# Mutating a minibinder against a CopY family repressor

The target is a CopY family transcriptional repressor from Bacteroidales, possibly just one domain of it.

Target sequence: MELTKAEEQILHYLWKLEEATVQDILSCMDDAGKPSRTTVSTIIRILENKGAVSHKPGTGRGYIYYPLVKKEEYSRKQLFGFISRYFDNSFSSLASFFAKESNMTAEELDVLLEETRRKLKNEKGKE

Starting binder, 63 residues: MSKKIFKKLKKLFRKYVKKGNKKSKIKAALFYLLLILLADEDDEFKLTDEEEDAGFKAFREFQ

Here is the predicted structure of the unmutated complex.
Amino acid sequence: MELTKAEEQILHYLWKLEEATVQDILSCMDDAGKPSRTTVSTIIRILENKGAVSHKPGTGRGYIYYPLVKKEEYSRKQLFGFISRYFDNSFSSLASFFAKESNMTAEELDVLLEETRRKLKNEKGKE
Amino acid sequence: MSKKIFKKLKKLFRKYVKKGNKKSKIKAALFYLLLILLADEDDEFKLTDEEEDAGFKAFREFQ
């Protein structure tokens, strides 16, 4: 699923709010460069067409929107893209980066890498 | 040990957000995505709202 920066921004607030009207989303945004209500509504409709968001009836005017895509699932996809772009599409390169940046012990690195590998493959629980 | 590792990742994340240069923002974005992926409902396995906003901003620059 490919999202624009504007679409990701709206989805970010929906994950934060869990359920939100357009006004709720607007209220979370910084005043500087804040989009219009109409713009937010348009972006939400695009997200619905892409299957990232759905809605249910609200108590007042308009709908209550909620995310269909889990933040963790989206983050996993984006992390794959990051590894491809910055780490030669190589888990070994990522491991070397952690070793250089973190001052973690070898045991700590093993745990981190195993948990990261498991989550990237969408595996759950301990083995 | 997972809690300790998560705390170390959060510390690195905060460091790179604070430095603010382009290379540090790439690292911040990486650690943000990792922290979201590794997060749990336990408070020790969560970012604060402020940390999530900062990480999301860094991530947006490098898509």

The site is mostly helical. The binder's second helix lies across a hydrophobic patch formed by target L79, F82, F87, L94, F97 and F98. Its first helix meets target M104, E108 and L112, while its third faces a more polar surface around target K5, E8 and H12.

Every structure and outcome here comes from computational prediction, and none has been measured. Each round mutates the template, meaning the best binder so far.

## Round 1: I36E, A58V, R60K

Q: Binder I36 in helix 2 rests on target K71 and S75. In helix 3, A58 has no steady partner and R60 contacts target K5 and Q9. What do glutamate, valine and lysine do?

A: The predicted effect is neutral, so the template stays. E36 and K60 form salt bridges to target K71 and E8, respectively. Such pairs may gain little when water competes for the charges.

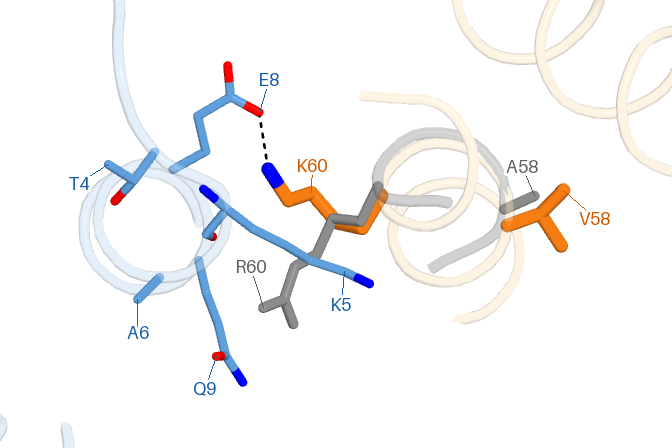
R60K and A58V near target K5, E8 and Q9, with old side chains gray, new ones orange and target residues blue. Each close-up shows one of several predicted models, with close polar atoms joined by dashes; the text counts only contacts that most of the models share.

## Round 2: I5M, Y32Q, F56Y

Q: Binder I5 in helix 1 sits among target M104, E108, V111 and L112. Y32 grazes target H12, and F56 covers target E8, Q9 and H12. How do methionine, glutamine and tyrosine fare?

A: The variant is predicted to bind worse and is dropped. Its placement is too uncertain for contacts to explain why.

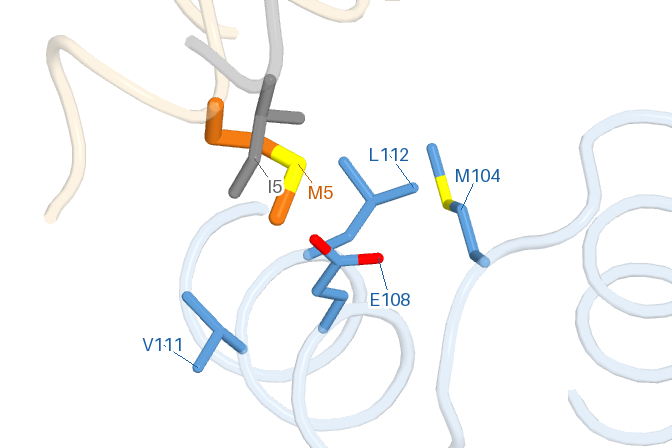
I5M beside target M104, E108, V111 and L112.

## Round 3: Y32T, L38T, Q63H

Q: Binder Y32 brushes target H12, L38 touches target E115, and the terminal Q63 hydrogen-bonds to target E8. What about two threonines and a histidine?

A: These mutations are expected to hurt and are not kept. No reliable binding geometry emerges, leaving the cause open.

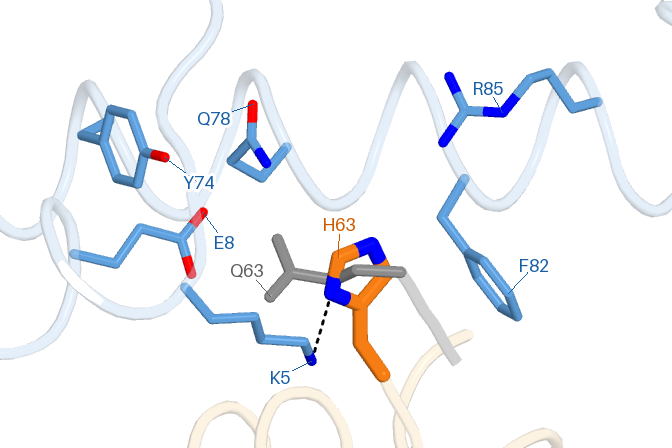
Q63H with target K5, E8, Q78 and R85.

## Round 4: I5K, K27Y, F59N

Q: Binder I5 lies against target M104 and L112, K27 touches target F97 and pairs with E101, and F59 leans on target Q78. What follows from lysine, tyrosine and asparagine?

A: They are predicted to be tolerated, without displacing the template. Binder K5 retains only target E108 and V111. Y27 keeps target F97 but loses the salt bridge, and N59 hydrogen-bonds to target Q78. The lost contacts may be dispensable or compensated.

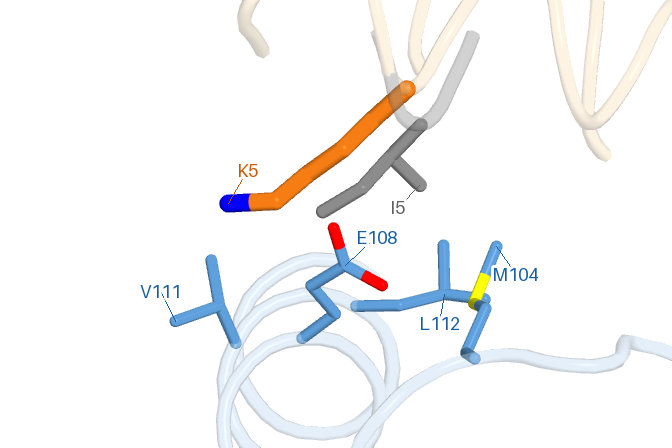
I5K with target M104, E108, V111 and L112.

## Round 5: I5T, L9A, F59Y

Q: Binder I5 and L9 both touch target M104 and L112, and F59 meets target Q78. What if the first two shrink and the third gains a hydroxyl?

A: Predicted binding is about the same, and the template stands. T5 and A9 make no steady contacts, while Y59 hydrogen-bonds to target E8 and Q78. This part of helix 1 may contribute little, unless the tyrosine offsets its loss.

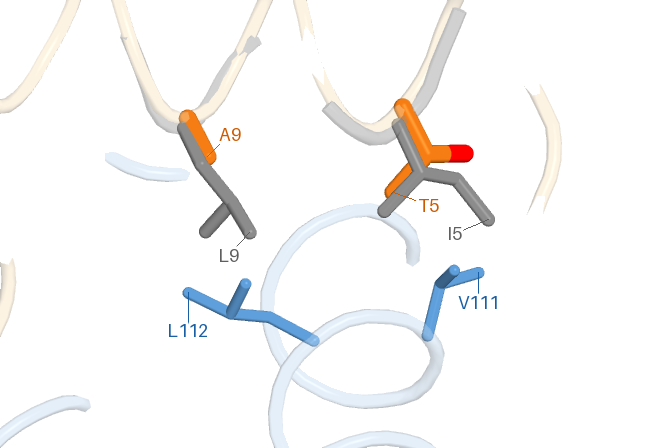
I5T and L9A near target V111 and L112, with the old binder laid onto the new pose.

## Round 6: A29F, F31W, E52Q

Q: Binder A29 touches target F82, F31 sits against target F97 and F98, and E52 pairs with target K71. What comes of enlarging the first two and neutralizing the third?

A: The set is predicted to destabilize the complex and is discarded. Crowding is plausible, but there is no dependable pose to check.

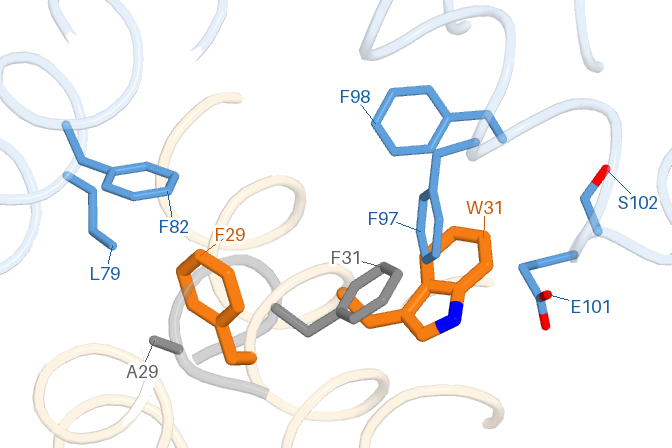
F31W and A29F with target F82, F97 and F98.

## Round 7: K27I, I36E, F45D

Q: Binder K27 contacts target F97 and E101, I36 meets target K71 and S75, and loop residue F45 has no steady partner. How do an isoleucine and two acids perform?

A: They are expected neither to help nor to hurt, so the template remains. I27 keeps target F97, and E36 pairs with target K71, perhaps balancing the lost salt bridge to target E101.

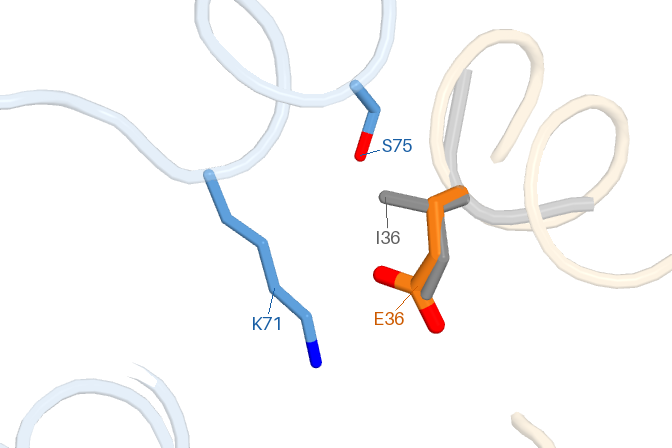
I36E beside target K71 and S75.

## Round 8: I5L, L30Y, R60K

Q: Binder L30 nestles among target F82, F87, L94 and F97. I5 lies by target M104, and R60 by target K5. What does tyrosine do alongside two conservative swaps?

A: The predicted effect is negative, and the variant is set aside. It cannot be placed with confidence. R60K appeared in a tolerated set and position 5 has been permissive, so suspicion falls on tyrosine's bulk and hydroxyl in a hydrophobic pocket.

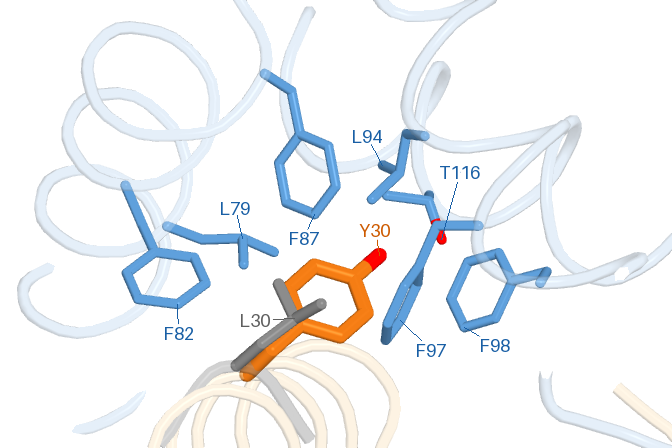
L30Y among target F82, F87, L94 and F97.

## Round 9: L33Q, R60Q, F62L

Q: Binder L33 in helix 2 touches target S75, Q78, L79 and F82. R60 contacts target K5 and Q9, and F62 meets target F82 and R85. What happens with two glutamines and a leucine?

A: This variant is predicted to bind better and becomes the template. Q33 hydrogen-bonds to target S75, Q60 bonds to target E8 and the backbone of target K5, and L62 stays on target F82. Glutamine both donates and accepts hydrogen bonds, which may suit these polar partners, though no single mutation can be credited.

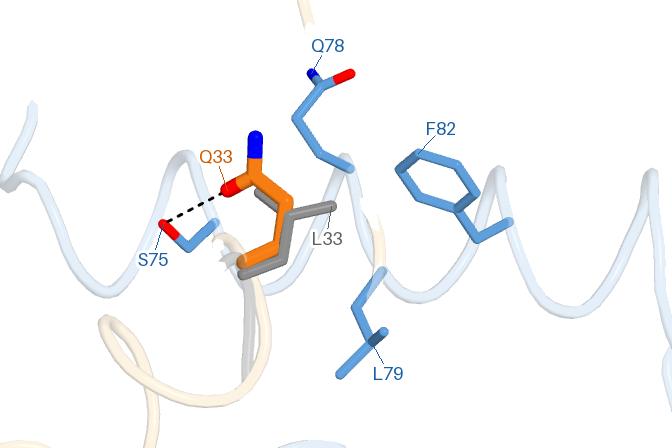
L33Q with target S75, Q78, L79 and F82.

## Round 10: K27I, Q33D, Q60S

Q: Binder K27 pairs with target E101, Q33 contacts target S75 and Q78, and Q60 links target K5 and E8. How do isoleucine, aspartate and serine compare?

A: They are predicted to be very damaging and are rejected. I27 loses the salt bridge, and S60 no longer reaches target E8. D33 still bonds to target S75 but puts a charge against hydrophobic target L79. With K27I tolerated earlier, the other two are likelier causes.

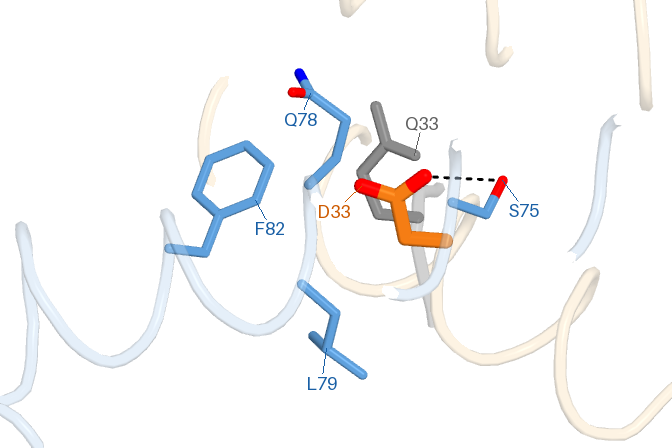
Q33D near target S75, Q78 and L79.

## Round 11: L30M, I36T, L37V

Q: Along helix 2, binder L30 occupies the aromatic pocket, I36 touches target K71 and S75, and L37 reaches target R76, K119 and L120. What do methionine, threonine and valine change?

A: The trio is predicted to be tolerated, and the template is unchanged. M30 trades target L94 for L79, T36 keeps its partners, and V37 trades target L120 for S75. The exchanges seem to even out.

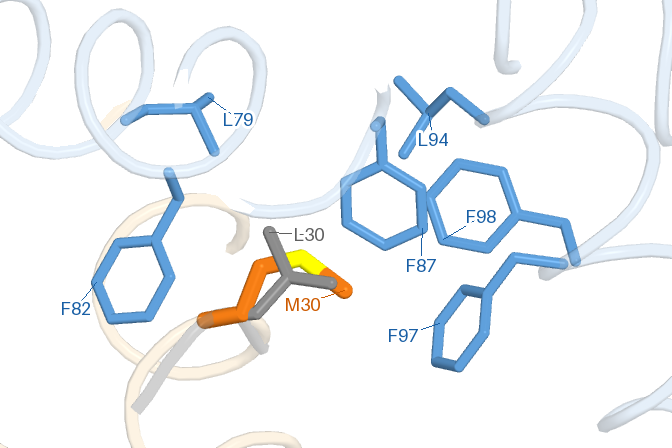
L30M among target L79, F82, F87, L94 and F97.

## Round 12: I26L, Q33L, L37I

Q: Binder I26 touches target Y86, Q33 bonds to target S75, and L37 lies along target R76, K119 and L120. What about two leucines and an isoleucine?

A: Little change in binding is predicted, so none is adopted. L26 adds target F82, L33 regains target L79 and F82, and I37 shifts toward target S75 and L79. Hydrophobic contact at position 33 may substitute for the hydrogen bond.

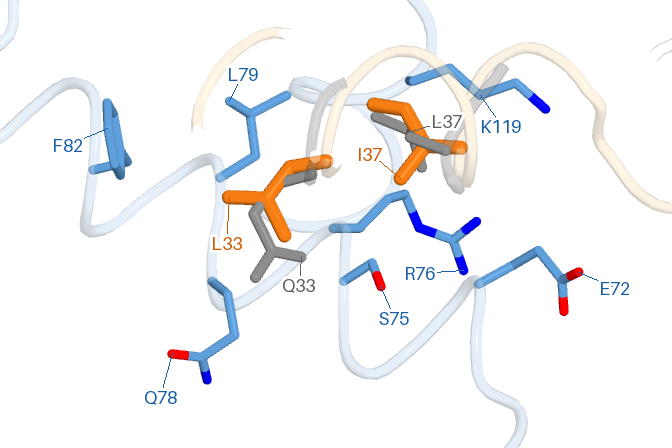
L37I and Q33L with target S75, R76, L79 and F82.

## Round 13: F31Y, L34V, Q60T

Q: Binder F31 meets target F97 and F98, L34 spans target F98 and T116, and Q60 bonds to target K5 and E8. Where do tyrosine, valine and threonine lead?

A: The mutations are expected to hurt, and the template holds. Y31 adds target E101, but V34 touches only target L79 and T60 loses the hydrogen bonds. The shorter side chains probably lack the reach.

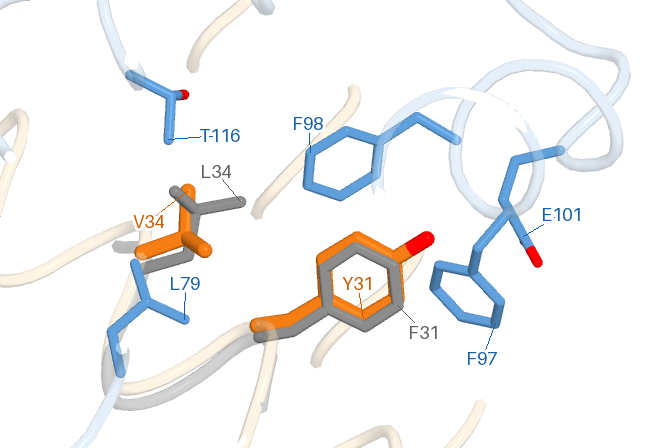
F31Y and L34V near target L79, F97, F98 and T116.

## Round 14: L30M, L37V, F45L

Q: Binder L30 contacts target F82, F87, L94 and F97, L37 meets target R76, K119 and L120, and F45 lacks a steady partner. What do methionine, valine and leucine bring?

A: They are predicted to stabilize the complex, and all enter the template. M30 adds target L79 while keeping the leucine's partners, and V37 touches target S75, R76, L79 and K119. Flexible methionine may fit the pocket more fully. Yet L45 makes no steady contact, and the contacts do not clearly explain the difference from round 11.

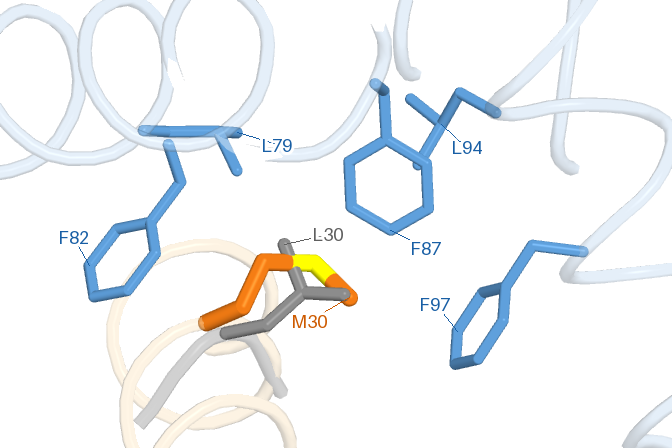
L30M with target L79, F82, F87, L94 and F97.

## Round 15: K8Q, M30A, L34S

Q: Binder K8 touches target M104 and pairs with E108, M30 fills the pocket, and L34 contacts target L79, F98 and T116. What results from glutamine, alanine and serine?

A: The variant is predicted to bind far worse and is dropped. Q8 loses the salt bridge, A30 reaches only target F82 and F87, and S34 hardly makes contact. Unfilled hydrophobic space is the likely cost.

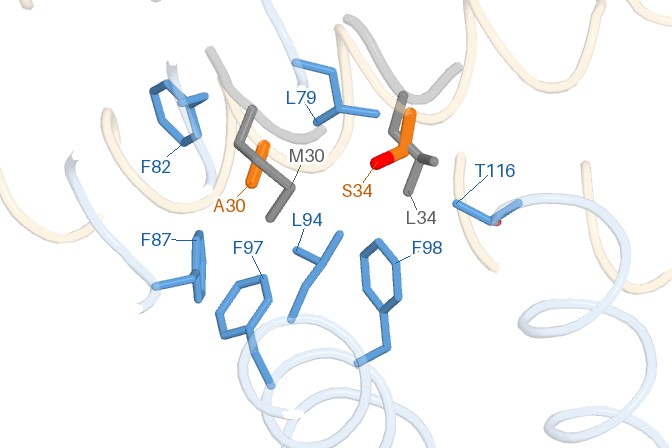
M30A and L34S with target L79, F82, F87 and F98.

## Round 16: L12I, I26F, E41W

Q: Binder L12 touches target E101 and S102, I26 sits on target F82 and Y86, and loop residue E41 skims target K70. How do isoleucine, phenylalanine and tryptophan fare?

A: The predicted effect is strongly negative, so the template stays. I12 keeps only target S102, F26 retains its partners, and W41 meets target K119. Nearby, binder D40 loses its bonds to target K70 and K119, and A29 leaves target F82. The larger rings may be displacing their neighbors.

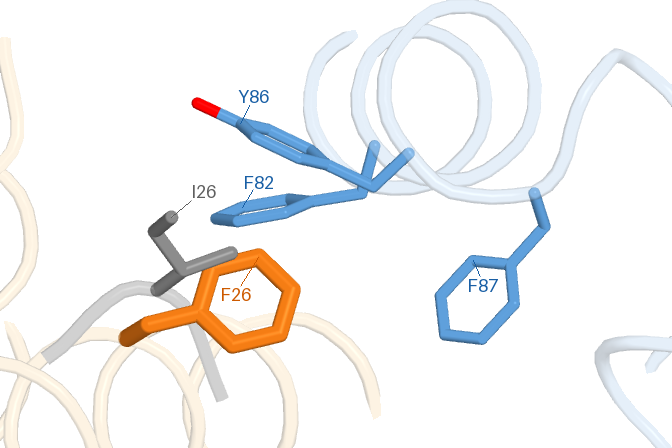
I26F beside target F82, Y86 and F87.

## Round 17: L34A, I36Q, D49N

Q: Binder L34 lies against target L79, F98 and T116, I36 covers target K71, E72 and S75, and D49 grazes target K16. What about alanine, glutamine and asparagine?

A: These are expected to hurt greatly and are not kept. N49 touches target K16 and A34 meets target F98 and L112, but Q36 makes only glancing contact. Thinner packing along helix 2 is a plausible reason.

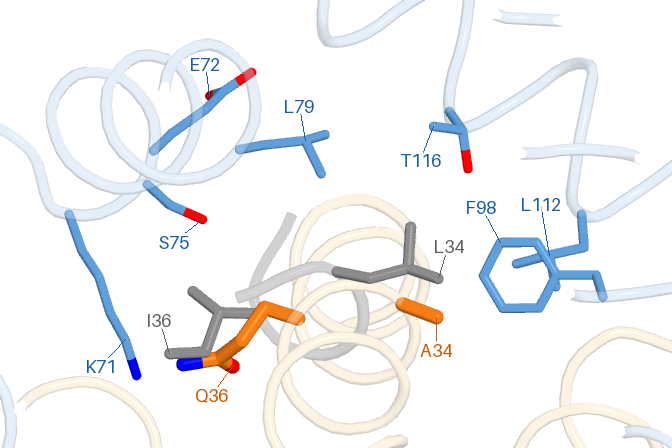
L34A and I36Q with target K71, S75, L79 and F98.

## Round 18: Y16F, M30G, Q60G

Q: Binder Y16 hydrogen-bonds to target E101, M30 sits in the pocket, and Q60 bonds to target K5 and E8. What do a phenylalanine and two glycines do?

A: They are predicted to destabilize the complex severely and are rejected. F16 rests on target F97 and E101 without the hydrogen bond, and both glycines scarcely reach the target. Besides removing side chains, glycine may loosen the helices.

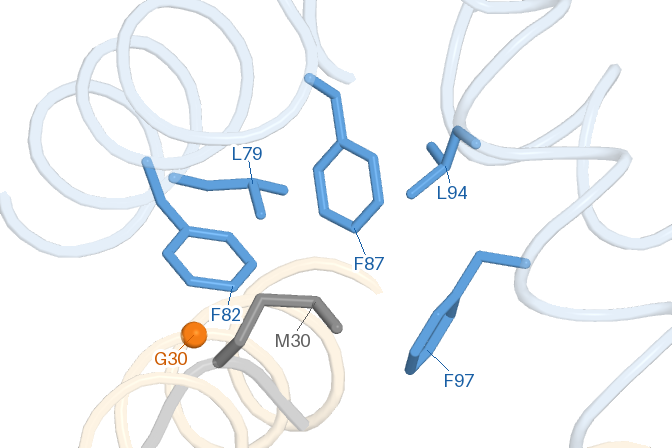
M30G among target L79, F82, F87, L94 and F97.

## The final design

The best design is the round 14 template, carrying L30M, L33Q, L37V, F45L, R60Q and F62L. It is predicted to bind far better than the start, with a confidently modelled interface.

Final sequence: MSKKIFKKLKKLFRKYVKKGNKKSKIKAAMFYQLLIVLADEDDELKLTDEEEDAGFKAFQELQ

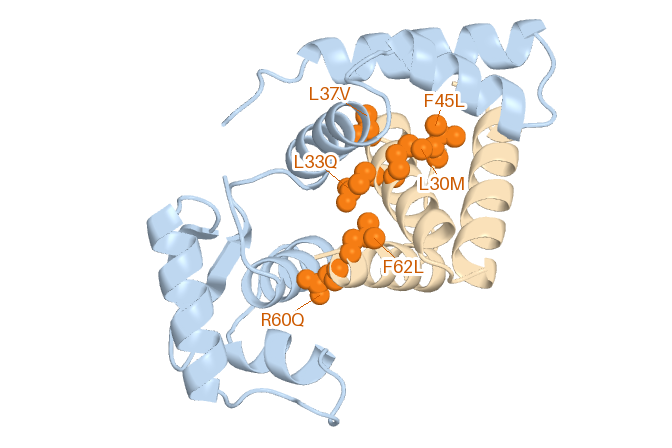
The final complex, with the target pale blue, the binder pale orange and side chains that differ from the start as orange spheres.

## What this target wants

Because mutations always come in groups, preferences at single positions are inferences. The predictions favor a hydrophobic helix 2 fitted closely to the target's aromatic patch: methionine or leucine at binder position 30 and leucine at 34, supported by I26, A29 and F31. Position 33 accepts glutamine or leucine, and 37 takes leucine, isoleucine or valine. At position 60, they favor a long polar side chain, such as glutamine, that can reach target K5 and E8. Binder positions 5, 27 and 59 look more forgiving.

The predictions argue against shrinking positions 30, 34 or 60 to small residues, placing aspartate at 33, or adding aromatic bulk around the hydrophobic patch. Extra salt bridges at the rim show no clear predicted benefit.